Scientist: The binder covers a largely hydrophobic, helical surface, edged by loops, on a halobacterial phenylacetate–CoA ligase.

The target is MNAELALARRKFLATATIGSAAGVAGCTSPTARESGDGADDGRSALRAGKRRVMLFGSTHLQHTDDGDGGNVFAVDPGDVLREDRQRELADLAGRLAEWEPERIAVEWPSAEQEALDDAYASYRDGDLGSLPERLDPTNEIVQIGFRLADQLDHEPPAAVDYPQDLTALLESEETPPSFESLLPDPADVAYPLPALEETIAEDQRLLDEGTLLEYHRHLNDPDRARWNDELLFAAALEGSDLGEYAATSLLTAWYQRNIRIATNLWNGVDGERILLVIGASHVPGLRHLLTVAPMFAPVSPLPYLE

The starting 63-residue minibinder is MSAGEFLFRFLLAALQVFIEKNKDDPEKRELARKRRDRMLARIGDPAQRAQIRALMRKYGLDD

Structure prediction before any mutation:
Amino acid sequence: MNAELALARRKFLATATIGSAAGVAGCTSPTARESGDGADDGRSALRAGKRRVMLFGSTHLQHTDDGDGGNVFAVDPGDVLREDRQRELADLAGRLAEWEPERIAVEWPSAEQEALDDAYASYRDGDLGSLPERLDPTNEIVQIGFRLADQLDHEPPAAVDYPQDLTALLESEETPPSFESLLPDPADVAYPLPALEETIAEDQRLLDEGTLLEYHRHLNDPDRARWNDELLFAAALEGSDLGEYAATSLLTAWYQRNIRIATNLWNGVDGERILLVIGASHVPGLRHLLTVAPMFAPVSPLPYLE
Amino acid sequence: MSAGEFLFRFLLAALQVFIEKNKDDPEKRELARKRRDRMLARIGDPAQRAQIRALMRKYGLDD
Repeated sequence: MNAELALARRKFLATATIGSAAGVAGCTSPTARESGDGADDGRSALRAGKRRVMLFGSTHLQHTDDGDGGNVFAVDPGDVLREDRQRELADLAGRLAEWEPERIAVEWPSAEQEALDDAYASYRDGDLGSLPERLDPTNEIVQIGFRLADQLDHEPPAAVDYPQDLTALLESEETPPSFESLLPDPADVAYPLPALEETIAEDQRLLDEGTLLEYHRHLNDPDRARWNDELLFAAALEGSDLGEYAATSLLTAWYQRNIRIATNLWNGVDGERILLVIGASHVPGLRHLLTVAPMFAPVSPLPYLE
Repeated sequence: MSAGEFLFRFLLAALQVFIEKNKDDPEKRELARKRRDRMLARIGDPAQRAQIRALMRKYGLDD
């Protein structure tokens, strides 16, 4: 009773102080706030240092067997269970482990943590045949997330994703956006969409001709990562009009998901060094959110991917 | 999930919501078929094309 009320007041006051006491845009002097809160309840660990989150952008490695042709929206990873690919994944995991993460987090629904725990236990027992279909042995959560956690003798990775119901989100709009508004013909717009087909084709070439280490270095290059946001922003803004927001709800949905991931990282993951394995498309948005949230510091994986 | 995959899922959801809100309007049902055709003209992936066609079939708009 009293402890719960005091904790609620401290969280409220700390948040209000950061947002209100700054008074100046960007909180140019946040360090003027009181420090050395030795009498604090559960907040002392957070003041000892920022939670550092390495944002490791991955690709979806688990192939769904519903198409063999080119996919203008995604690469085909091929057979990642090949001996050479397995050596590349082991090398990748070994390099990431040199950062000494205290916890691994993955792009799996937080509401399904128990299923992830069970899959990790089966993985550690060497029982790959019992992994669920959505986490088969080729999945990046298994090949990178479980491999890292097992190598470091960690507890199961933390599930931090929150998938949305996009139809429910769009039902509040009087008129949902059309295909033409979000993917117009390039001749009809002032700012055509970034070269989607060319970008995916280059990703595919690098994947086919190089190692998975080289491929992931490419995905985590700042310019390549930024392209993911450029696609979504160009589509949404070209599809919008003054005072009409249906097309830009694309960005609202994307940022809501990223904000929910940040929420789960804060509340559901312990430790000062967290390595997040997540689709590379999330990296630019999460980097921004974790940069501006004062309790976090985002970390690039590039020094470990050489 | 890639940014392209997210964009596709958003477009598919938008088409579904449009159809549901306009199920009693013959002109809007025909507009939905035209939107399907424009999507299919730009999207070559067999799985995504199948999802679009399955959505239209669910609402009786396949032809």

Colleague: The complexes are models, so every structure and binding outcome is computed rather than measured. The binder's first helix lies along target leucines, including L232 and L250. Each mutant is compared with the working design, the best so far.

Scientist: Take R9->E with P46->K. Binder R9 grazes target L166, and P46 has no steady partner. Stronger binder, weaker binder, or no change?

Colleague: Stronger, by prediction, and this becomes the working design. E9 still only grazes L166, but K46 rests against target D66, where its positive charge may help. Binder M1 also gains contacts with target E107, W254 and R257.

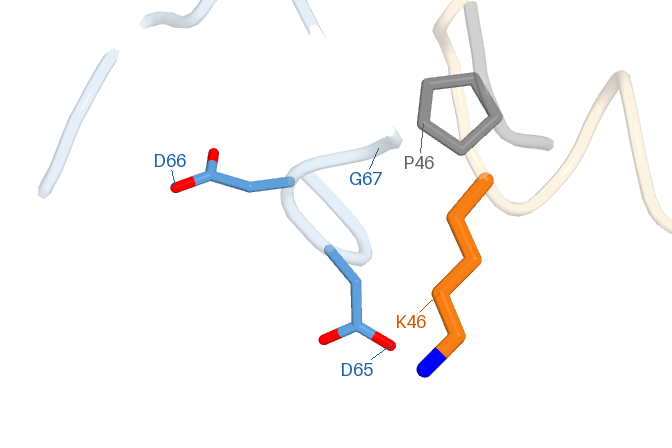
P46->K near target D65, D66 and G67, with the old side chain gray, the new one orange and target residues blue. These views use one predicted model apiece and draw its polar contacts as dashes; some don't hold up in repeat predictions, and the text doesn't count them.

Scientist: Binder A13 sits against target L166 and T167, and K46 against D66. Does A13->Y with K46->Q raise, lower or preserve binding?

Colleague: It sharply lowers predicted binding. The binder shifts, Y13 keeps only L166, and Q46 lets go of D66. Crowding by the ring or the lost charge could be responsible.

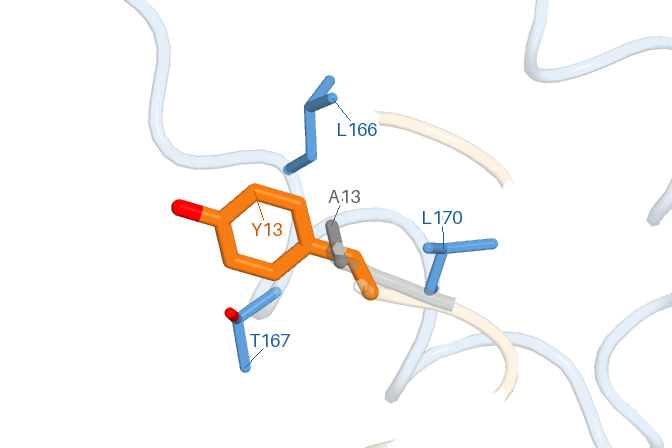
A13->Y beside target L166, T167 and L170.

Scientist: Is G4->Y with L11->P beneficial? Binder G4 brushes target F73 and L231, while L11 meets F179 and L182.

Colleague: No, it is predicted to be detrimental. Y4 reaches target F73, A74 and I200, and P11 keeps the leucine's partners. Proline cannot donate a backbone hydrogen bond, however, so it may distort the first helix.

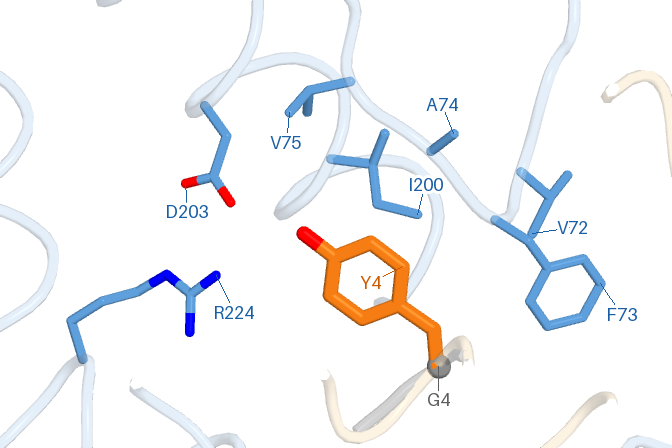
G4->Y near target F73, A74 and I200.

Scientist: Now E5->Y, E9->T, A13->P and G44->M. Binder E5 touches target A74, E9 grazes L166, A13 meets L166 and T167, and G44 forms a backbone hydrogen bond with D68. Which way does this go?

Colleague: Toward a far weaker predicted binder. No reliable arrangement of the complex emerges, leaving no contacts to interpret. A mid-helix proline is a plausible culprit among the four.

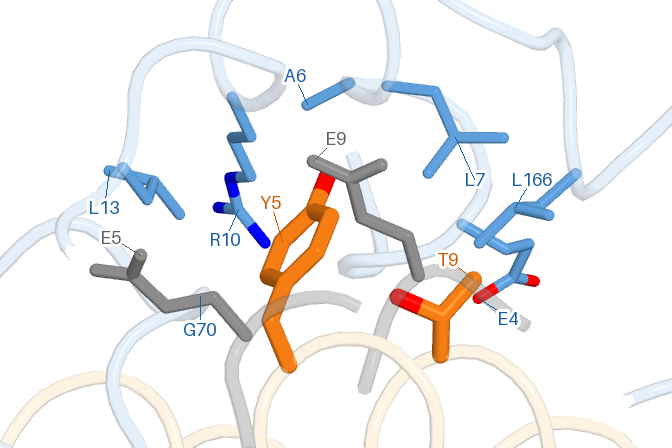
E5->Y and E9->T, with target residues including G70 and L166.

Scientist: What do F6->H and G44->R do to binding? Binder F6 nestles among target L166, L232, L250, A253 and W254, and G44 has its bond to D68.

Colleague: They lower it in the model. H6 hydrogen-bonds to the L250 backbone but loses L166, and R44 gives up the D68 bond. A polar ring probably suits this greasy pocket poorly, though the loop change may also cost something.

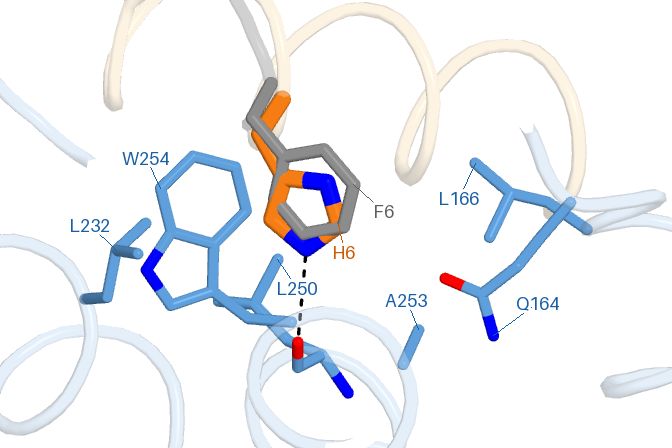
F6->H among target L166, L232, L250, A253 and W254.

Scientist: Binder A14 touches target P177, and R38 forms a salt bridge with E180. Do A14->S and R38->L help?

Colleague: No, they are predicted to be about neutral, so the working design stays. S14 adds a hydrogen bond to the P177 backbone, and L38 settles against target F179. Either the salt bridge matters little or these contacts offset its loss.

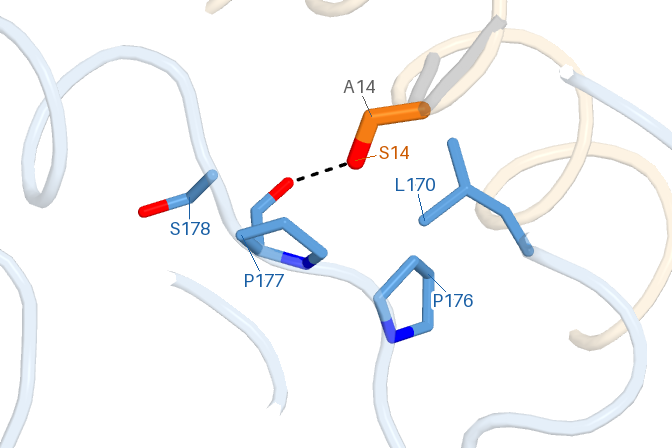
A14->S beside target P176, P177 and S178.

Scientist: Consider A3->E, F6->H, F10->W and R38->Q. Binder A3 touches target N228 and L232, F6 fills its pocket, F10 meets L170, P177, L182, S249 and L250, and R38 pairs with E180. Stronger, weaker or unchanged?

Colleague: Much weaker, the prediction says. The binder moves, placing E3 near the like-charged target D203. H6 keeps only L232 and W254, W10 leaves L170 and P177, and Q38 merely brushes F179. Altering both phenylalanines probably unseats the helix, though no mutation is isolated.

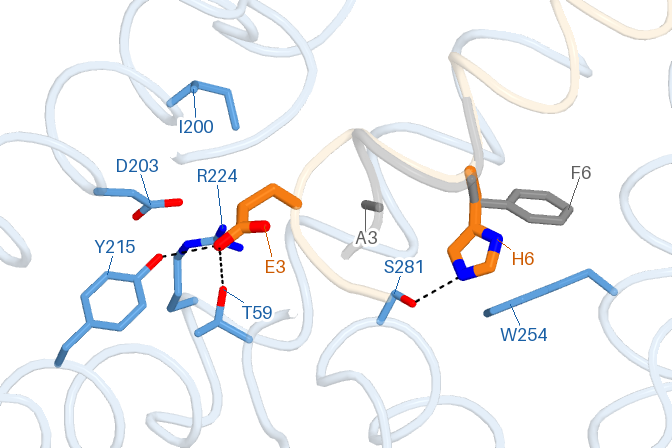
A3->E and F6->H near target D203, Y215 and W254, with the old binder laid onto the new pose.

Scientist: Binder E5 touches target A74, and A47 has no steady contact. Do E5->Y and A47->Q raise, lower or preserve binding?

Colleague: They roughly preserve it in the prediction, and neither is kept. Y5 leans on target F73, while Q47 finds no partner. As the binder shifts, its L7 gains target A235 but its M1 loses E107 and R257, so the changes may cancel.

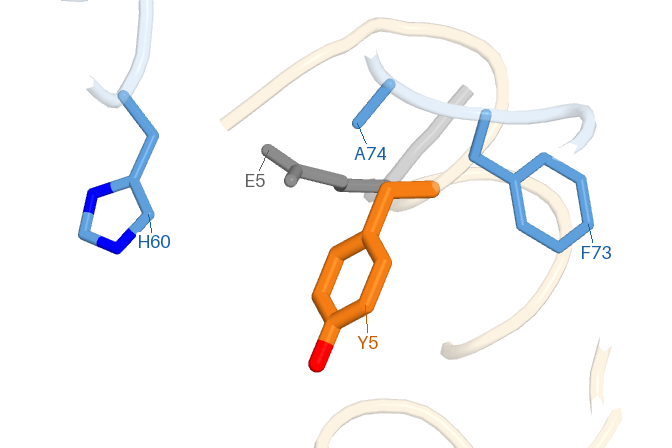
E5->Y near target H60, F73 and A74.

Scientist: Are A14->F, M39->W, G44->N and K46->H beneficial together? Those binder residues contact target P177, F179, D68 and D66, respectively.

Colleague: No, the model finds them detrimental. F14 reaches target L170, P176, L182 and A246, and W39 moves to L183, but N44 and H46 make little contact. The binder shifts, its F10 losing P177 and its L11 losing F179. The new rings may displace existing packing.

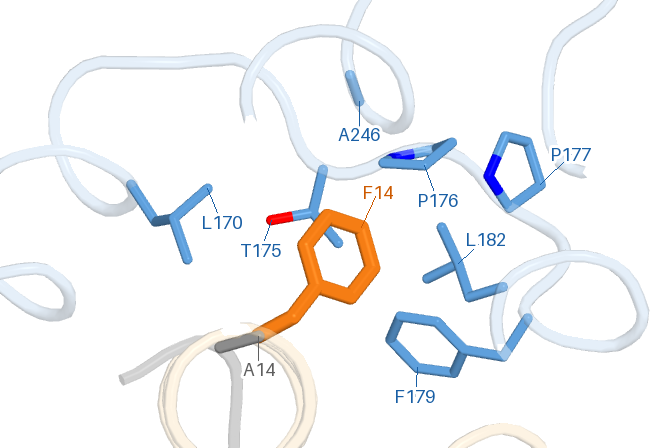
A14->F among target L170, P176, L182 and A246.

Scientist: How would you sort A3->E, L7->F, R35->H and D45->I? Binder A3 touches target N228 and L232, L7 meets L182, L183 and L250, R35 touches S178, and D45 touches N71.

Colleague: As a stronger predicted binder, and all four enter the working design. In a shifted pose, F7 spans target L183, L193, L231, L232, A235 and L250, plausibly filling hydrophobic space that leucine left open. E3 forms a salt bridge with target R224, H35 meets F179, and I45 meets A74 and I200. E3 lay near an acid in the earlier mutant, so its value likely depends on the pose.

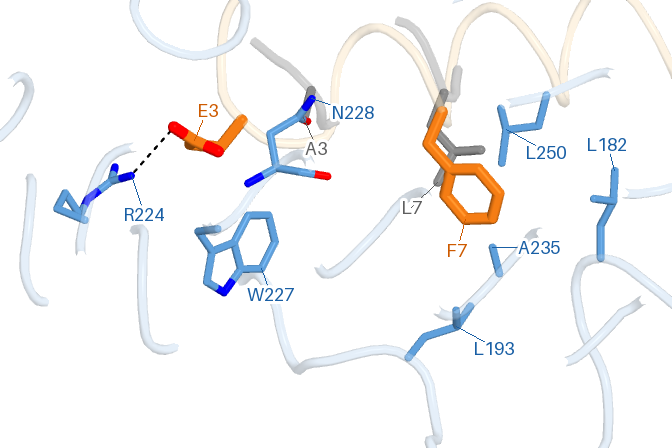
L7->F and A3->E with target L193, R224, W227, A235 and L250.

Scientist: Binder G4 now hydrogen-bonds through its backbone to target N228, and F10 lies among L170, P177, L182, S249, L250 and A253. What happens to binding with G4->M and F10->Y?

Colleague: It is expected to fall. M4 touches target F73 and L231, while Y10 hydrogen-bonds to S249 but loses P177 and A253. Binder E3 also loses its salt bridge. Added bulk at either position may upset a close fit.

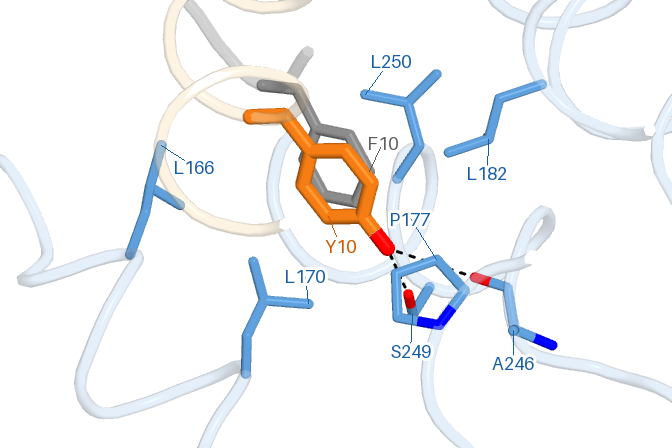
F10->Y among target L170, P177, S249 and L250.

Scientist: Binder A14 now touches target F179, and R42 touches L183. Is there a benefit in A14->M with R42->F?

Colleague: Yes, a predicted one, and both join the working design. M14 spreads across target L170, P177, S178, F179 and L182, and F42 covers L183 and L193. Both plausibly bury more nonpolar surface, and flexible methionine may fit more easily than the ring tried at 14.

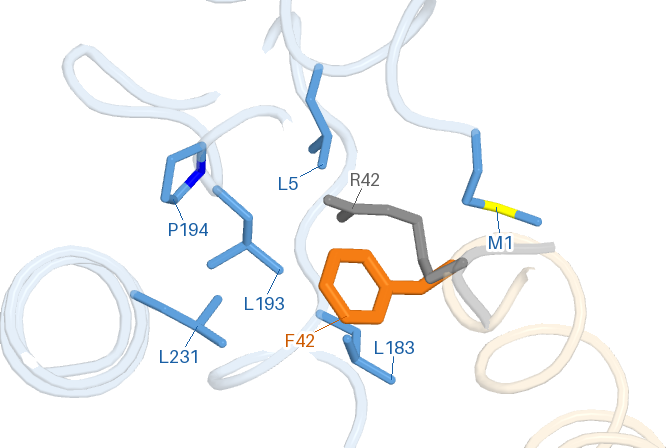
R42->F beside target L183 and L193.

Scientist: Take E9->W with R38->N. Binder E9 skims target L166 and R257. R38 lies along F179, E180 and L183, hydrogen-bonding to the L183 backbone. Stronger, weaker or the same?

Colleague: Far weaker by prediction, with no dependable placement of the binder, so contacts cannot explain it. Asparagine may be too short to replace arginine, or tryptophan may intrude at the interface's edge.

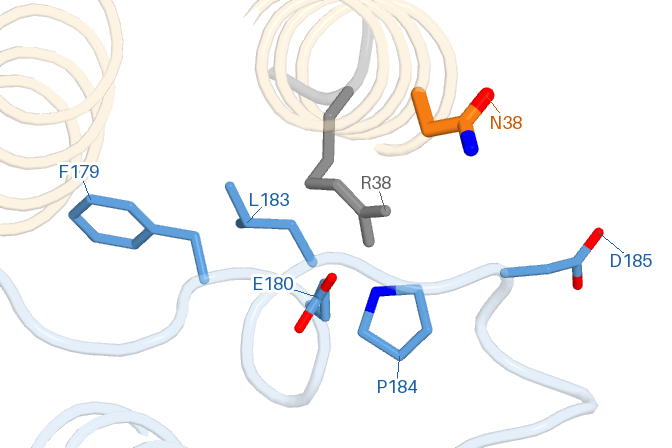
R38->N near target F179, E180 and L183.

Scientist: With binder R38 holding those same contacts and F42 covering target L183 and L193, do R38->A and F42->L raise, lower or preserve binding?

Colleague: They lower computed binding. A38 hardly reaches target L183, L42 only brushes L183 and L196, and binder F7 loses L182. The smaller side chains probably leave this patch underpacked.

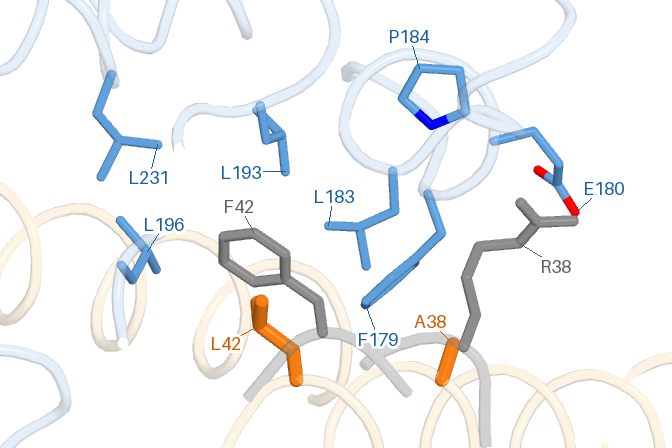
F42->L and R38->A near target F179, L183, L193 and L196.

Scientist: Which design comes out best overall?

Colleague: The one carrying A3->E, L7->F, R9->E, A14->M, R35->H, R42->F, D45->I and P46->K. It is predicted to bind far better than the start, with a confidently modelled interface.

Its sequence is MSEGEFFFEFLLAMLQVFIEKNKDDPEKRELARKHRDRMLAFIGIKAQRAQIRALMRKYGLDD

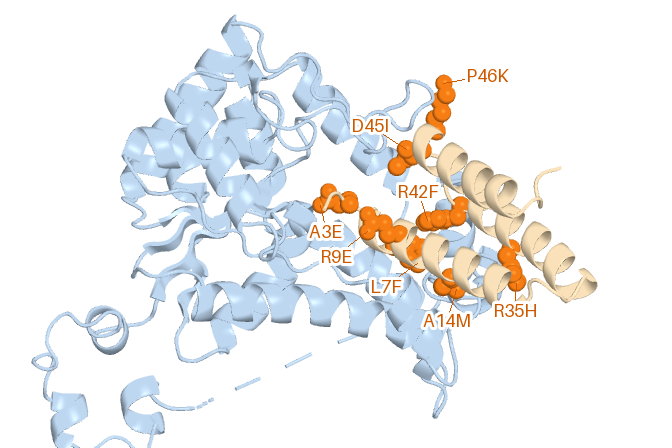
The whole final complex, with the target pale blue, the binder pale orange and side chains that differ from the start as orange spheres.

Scientist: What does this target want from a binder?

Colleague: The predictions favor a hydrophobic helical face, with phenylalanines at binder positions 6, 7 and 10 against the target's leucines, and L11 and M14 against its F179 and L182. They favor F42 over target L183 and L193, a long side chain at 38, and an acid at 3 placed to reach target R224.

Mutations came in groups, so individual preferences remain inferences. Still, the predictions favor keeping binder positions 4 and 13 small, and avoiding proline in the first helix, polar or larger rings at 6 and 10, and shorter side chains at 38 and 42 together.